Interviewer: What chemical problem does this site pose?

Designer: The target, a bacterial cyclase/dehydrase, presents greasy side chains on helices and loops, with polar and charged groups among them. Our 78-residue minibinder has to cover that surface while accommodating groups that prefer water. Every structure and binding outcome here is computed from models of the pair, not measured.

Interviewer: The target sequence is: MQIFTKIHIPFPRALVYATYRDKLLDLIPYLPNVRNIEVKSRSEQNGRVYIVNEWHGGGEIPAAARALLSEAMLSWTDRAVWNDQEFSTNWRIETHAFTEAVHCSGRNLFQAEAEGTVIVSEGELHIDSHQIHGVPGFVAHLIGGVVEDFLSHKIEPNLVQLGEGVQHYLEQHPPAG

The starting binder is: MSLDEELDEILAGFSEDSKELLKFIFNPAPIDKKDFVEQLKILVESDDDEKKARALRILKKKVKRGLDAFIEYQKKNQ

We call the best design so far the template. Would S18V/L67I/I71Y be a gain or a loss for binding?

Designer: A predicted gain, and this variant becomes the template. In binder helix 2, Ser18 only grazes the target, whereas Val18 nestles against its Phe98, Val135 and Ile143. In helix 4, Ile67 keeps leucine's contacts with target Asp149 and Phe150, while Tyr71 reaches target Glu60 and Phe150 as well as His153. Fuller hydrophobic coverage probably helps, though no single change can take the credit.

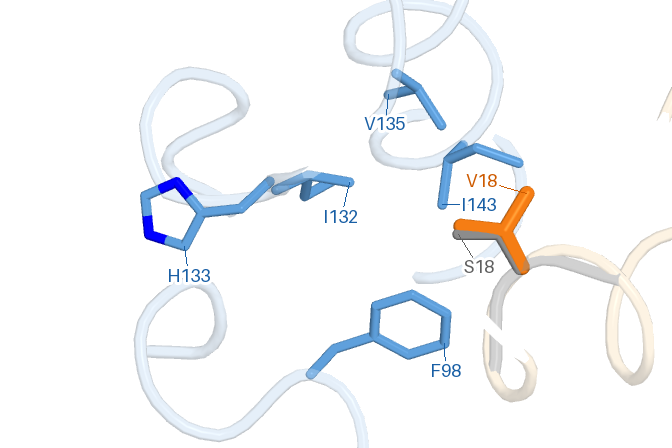
S18V, with the old side chain gray, the new one orange, and target Phe98, Ile132, His133, Val135 and Ile143 blue. The close-ups each come from a single predicted structure, whose polar contacts are dashed; a bond that most other predictions lack is treated as absent in the text.

Interviewer: Does L43F hurt or help binding?

Designer: It hurts badly in the prediction. Leu43, in binder helix 3, fits against target Phe138, Val139 and Leu142. With phenylalanine, no reliable complex emerges. I infer that the ring is too bulky or wrongly shaped, however greasy it is.

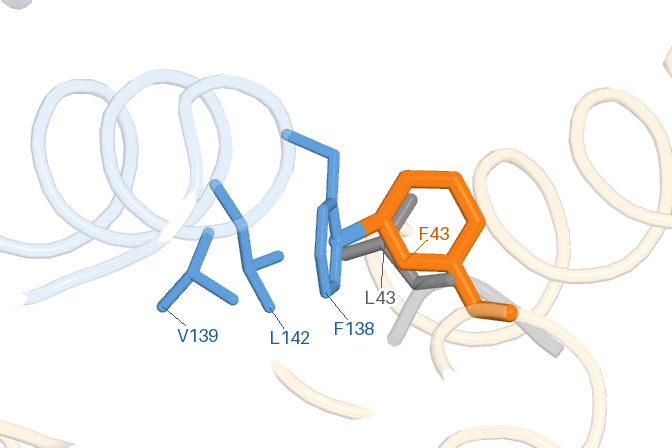
L43F beside target Phe138, Val139 and Leu142.

Interviewer: Is the binder worse than the template after K52I?

Designer: Yes, it is predicted to bind far worse. Lys52 in binder helix 4 lies against target Phe138, and the variant has no dependable placement. Lysine may suit this spot because it can lay a flexible carbon chain along the ring and leave its charge in water, which isoleucine cannot mimic.

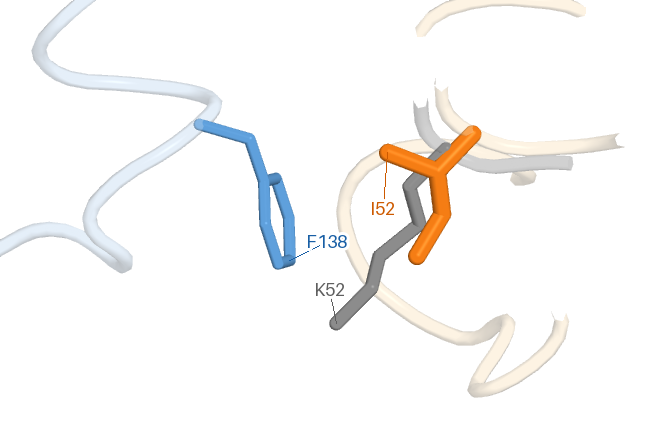
K52I beside target Phe138.

Interviewer: What happens to predicted affinity with L43I/I67Y/D68S?

Designer: It falls sharply. In the template, Leu43 meets the patch around target Phe138, Ile67 touches target Asp149 and Phe150, and Asp68 hydrogen-bonds to target His153. The variant reshapes all three side chains and yields no trustworthy arrangement, so I cannot apportion blame.

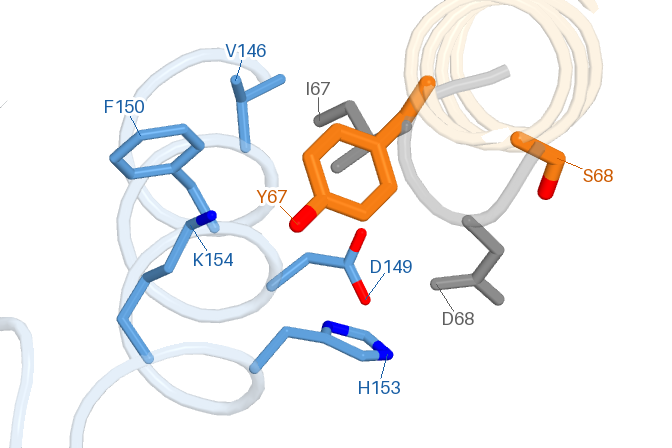
I67Y and D68S near target Val146, Asp149, Phe150, His153 and Lys154.

Interviewer: Would K60F/F70V be a gain or a loss?

Designer: A large predicted loss. In binder helix 4, Lys60 rests on target Leu142, while Phe60 meets target Gly145 and Asp149 instead. Binder Phe70 brushes target Ile61, but Val70 has no steady partner. Binder Tyr71 also loses target Phe150. Although binder Lys64 gains a salt bridge to target Asp149, binder Asp68 comes near that same negative charge. Poorer packing and repulsion may both contribute.

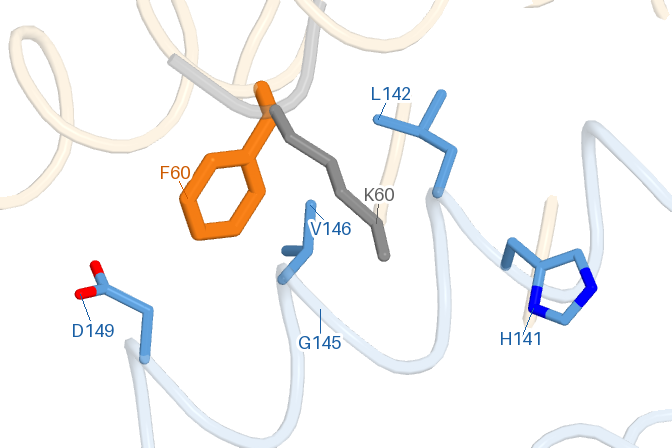
K60F with target His141, Leu142, Gly145, Val146 and Asp149.

Interviewer: Say whether F14W/V18L/L21Y hurts or helps.

Designer: It is predicted to hurt greatly. The binder's loop residue Phe14 covers target Val135, Pro136 and Val139, while its Val18 and Leu21 share target Phe98. All three grow, and the binder can no longer be placed with confidence. Crowding is plausible, but I cannot say where.

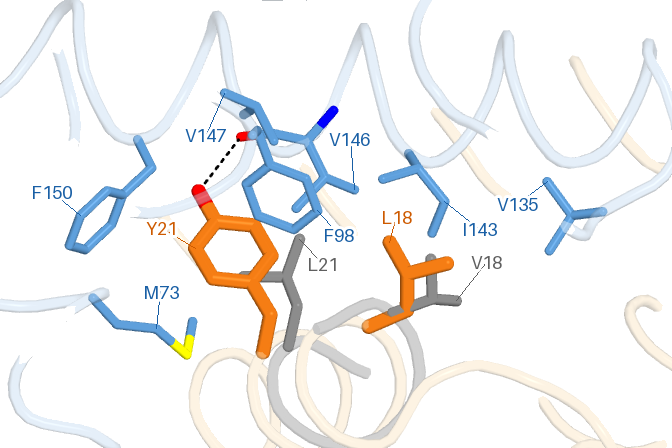
L21Y and V18L amid target residues including Phe98, Val135, Ile143, Val146 and Phe150.

Interviewer: Does V63W/D68S/Q74L make a worse binder than the template?

Designer: Yes, far worse by prediction, with no convincing bound structure. Along the template's helix 4, Val63, Asp68 and Gln74 meet target Val146, His153 and Pro62, respectively. Tryptophan might overfill valine's space, and serine might miss the hydrogen bond, but neither effect is isolated.

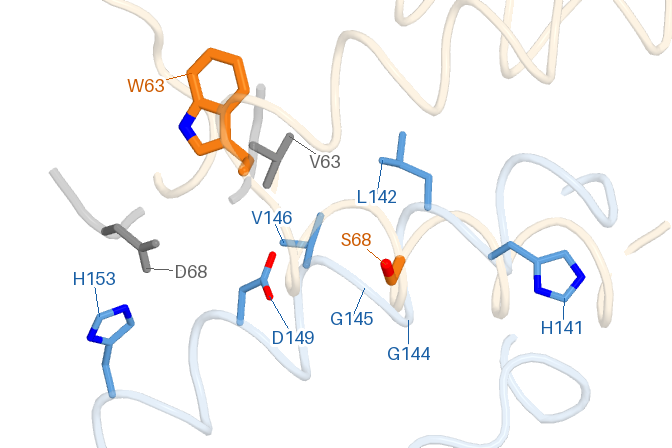
V63W and D68S, laid onto the earlier design's pose, near target Leu142, Val146, Asp149 and His153.

Interviewer: Describe what Q74I does to predicted affinity.

Designer: It rises, and this variant becomes the template. Binder Gln74 leans on target Pro62; Ile74 keeps that contact and adds target Glu60. A nonpolar side chain probably suits the proline ring and the carbon portion of the glutamate. Elsewhere, binder Asn27 picks up target Leu68, while binder Ile25 loses target Val146.

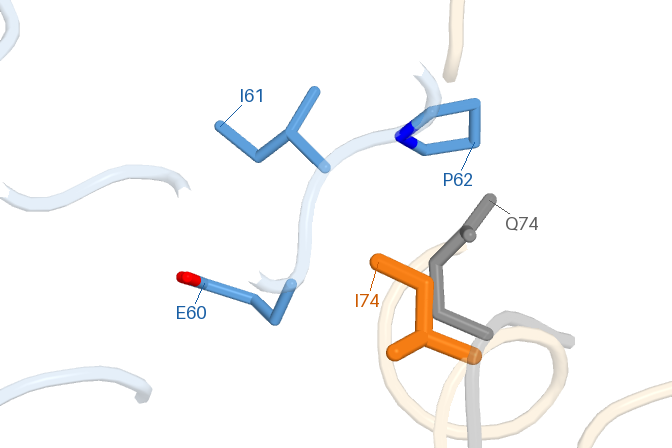
Q74I beside target Glu60, Ile61 and Pro62.

Interviewer: Is E20Q/V63T a gain or a loss?

Designer: Neither, as modelled, so the template stays. In binder helix 2, Gln20 retains glutamate's hydrogen bonds to target Ser70 but gives up its packing against target Leu69, Ser70 and Met73. Binder Thr63 still touches target Val146, now joined by binder Ile25 and Ile67. The charge at binder position 20 seems dispensable in this combination.

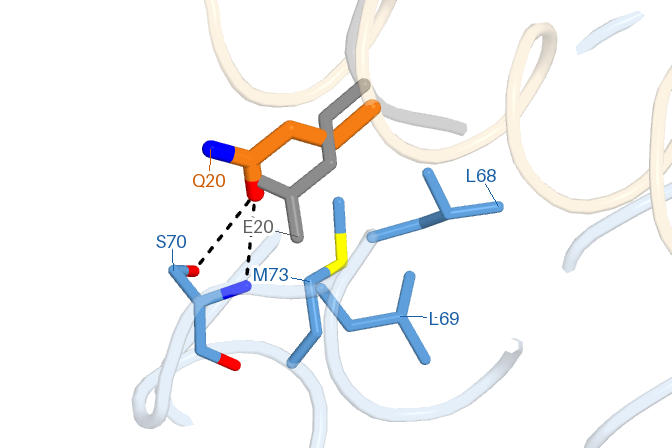
E20Q with target Leu68, Leu69, Ser70 and Met73.

Interviewer: Does L43K/I67R hurt or help?

Designer: It hurts predicted binding severely. Binder Lys43 keeps target Phe138 but lacks leucine's contacts with target Val139 and Leu142. Binder Arg67 keeps isoleucine's partners and adds a salt bridge to target Asp149. Helix 2 contacts also shift, with binder Val18 losing target Phe98. I suspect that a charge on the greasy patch costs more than the bridge returns, though either change could be responsible.

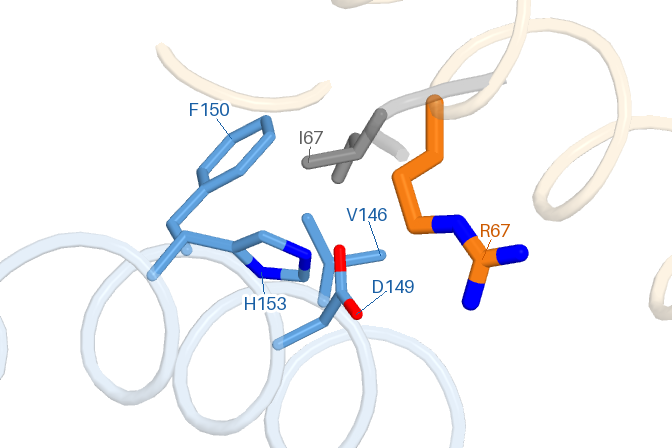
I67R with target Val146, Asp149, Phe150 and His153.

Interviewer: Is the binder worse after V44T?

Designer: Yes, it is expected to bind worse. In binder helix 3, valine and threonine alike only skim target Val139. Elsewhere, binder Phe24 replaces Asn27 against target Leu68, and binder Ile25 regains target Val146. These contacts do not explain the loss.

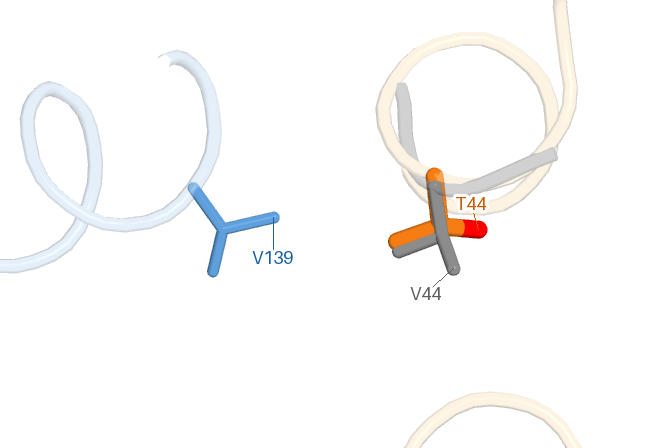
V44T near target Val139.

Interviewer: How does predicted affinity respond to D17V/E20L?

Designer: It falls. In binder helix 2, Val17 touches target Met73 and Phe98, just as aspartate does. Binder Leu20, however, keeps only target Met73, losing the contact with Leu69 and the hydrogen bonds to Ser70. Since the glutamine variant keeps those bonds and holds level, their loss is a reasonable suspect, although Val17 may contribute.

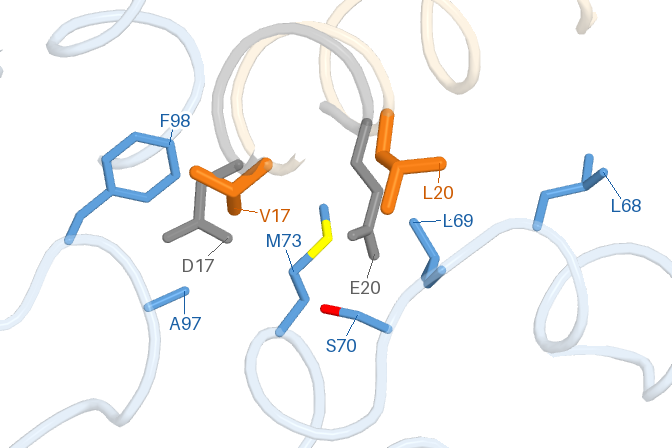
E20L and D17V with target Leu68, Leu69, Ser70, Met73, Ala97 and Phe98.

Interviewer: Would L21K/F70D/Y71F be a gain or a loss?

Designer: A heavy predicted loss, leaving no credible complex. In the template, Leu21 sits against target Phe98, Val146 and Phe150, Phe70 against target Ile61 and Pro62, and Tyr71 against target Phe150 and His153. Bringing charges into two hydrophobic contacts is probably costly. The effect of removing tyrosine's hydroxyl cannot be separated out.

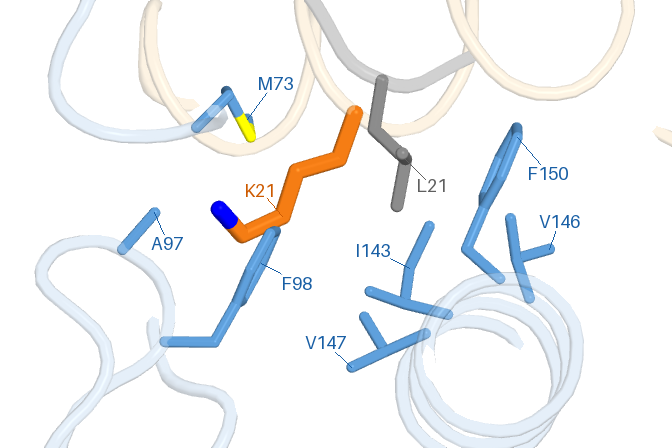
L21K, laid onto the earlier design's pose, near target Phe98, Ile143, Val146 and Phe150.

Interviewer: Say whether V63T alone hurts or helps.

Designer: Neither, by prediction, and the template keeps valine. Threonine has a similar branched shape and preserves the contact with target Val146, which binder Ile67 now also touches. This position apparently tolerates a hydroxyl when the size stays the same.

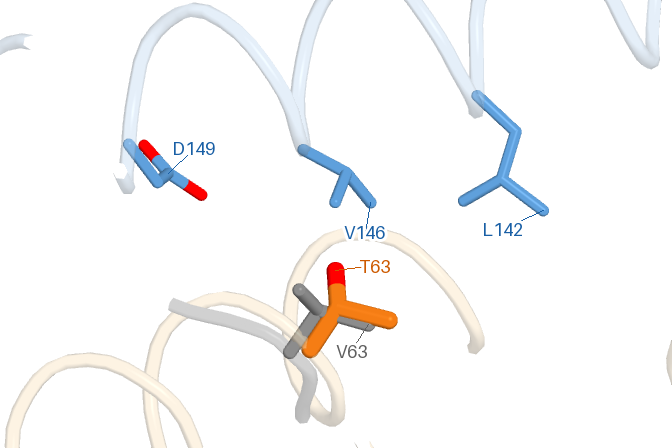
V63T with target Leu142, Val146 and Asp149.

Interviewer: Is the binder worse than the template after I67T?

Designer: Yes, its computed binding is weaker. Binder Thr67 keeps target Asp149 and Phe150 and even adds His153, but binder Leu21 loses target Phe150. Threonine probably makes a poorer cover for that aromatic ring than isoleucine does. Touching the same neighbours need not mean suiting them equally.

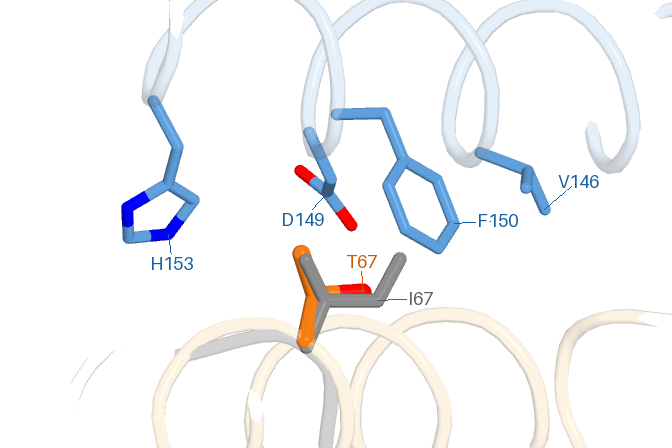
I67T with target Val146, Asp149, Phe150 and His153.

Interviewer: Describe the effect of L21M/K52D on predicted affinity.

Designer: It drops steeply, and the bound arrangement becomes uncertain. Methionine replaces the binder's branched leucine against target Phe98, Val146 and Phe150, while a short acid replaces its lysine against target Phe138. The result echoes K52I, but methionine may share the blame.

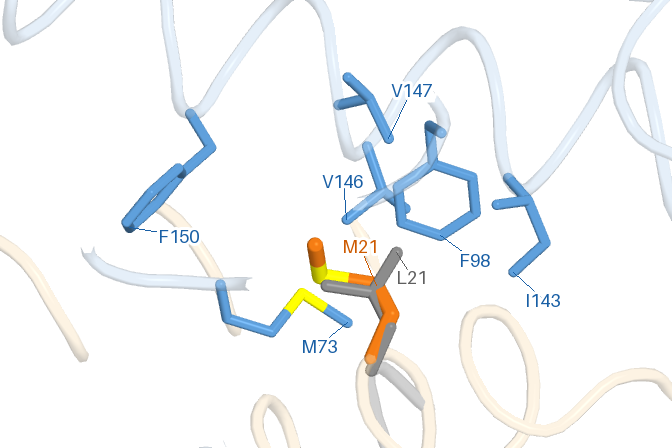
L21M among target Met73, Phe98, Ile143, Val146, Val147 and Phe150.

Interviewer: Would D17E/P28I be a gain or a loss?

Designer: A predicted gain, and both changes enter the template. Binder Glu17 gives up aspartate's contact with target Met73, but stays against Phe98 and hydrogen-bonds to its backbone. Further along helix 2, Ile28 settles onto target Ala65, which proline hardly reaches. Binder Phe24 and Ile25 also regain target Leu68 and Val146, respectively. Longer reach at either changed position could explain the gain.

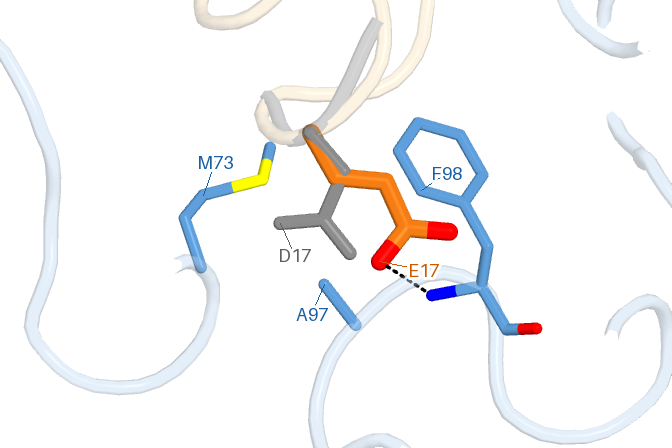
D17E beside target Met73, Ala97 and Phe98.

Interviewer: Does I25V/D68T hurt or help?

Designer: Neither in the prediction, so the template stands. In binder helix 2, the shorter Val25 keeps target Phe150 but loses Val146, and binder Ile28 parts from target Ala65. Binder Thr68 preserves aspartate's hydrogen bond to target His153 and also rests against it. The effects may be small, or may cancel.

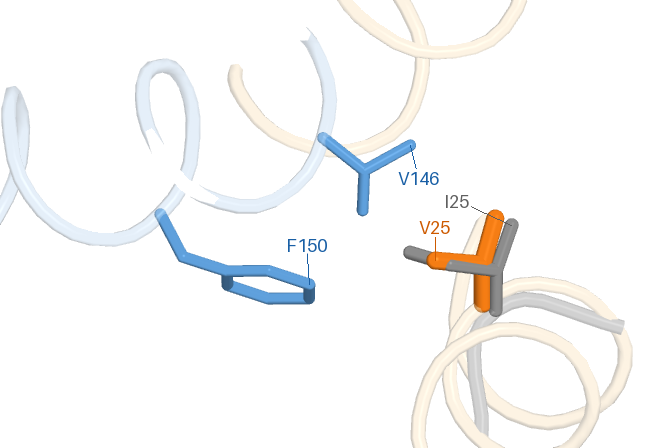
I25V beside target Val146 and Phe150.

Interviewer: Which design is best overall?

Designer: The one carrying D17E/S18V/P28I/L67I/I71Y/Q74I. It is predicted to bind far better than the start, with a confidently modelled interface.

Its sequence is: MSLDEELDEILAGFSEEVKELLKFIFNIAPIDKKDFVEQLKILVESDDDEKKARALRILKKKVKRGIDAFYEYIKKNQ

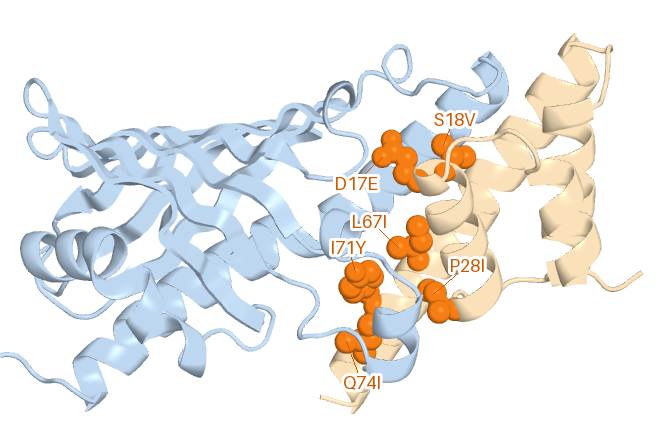
The final complex, with the target pale blue, the binder pale orange, and side chains that differ from the start as orange spheres.

Interviewer: What does this target want from a binder?

Designer: The predictions favor closely fitted hydrophobic side chains. Binder Phe14, Val18, Leu21, Phe24 and Ile25 cover the surface formed by target Phe98, Val135, Ile143, Val146 and Phe150. Around target Phe138, the binder does best keeping Leu43 and Lys52, where even single changes are very costly. Beside target Phe150, isoleucine is favored over threonine at binder position 67, and beside target Pro62, isoleucine beats glutamine at position 74. Binder Val18, Tyr71, Glu17 and Ile28 belong to favored combinations, with their separate contributions unknown.

At the polar contacts, the predictions favor keeping hydrogen bonds, from binder position 17 to the backbone of target Phe98, from 20 to target Ser70, and from 68 to target His153. The last two appear not to need a charge, and binder position 63 accepts either valine or threonine. The things to avoid are threonine at binder position 44, larger rings in already fitted spots, and new charges against hydrophobic patches, even when the variant also gains a salt bridge.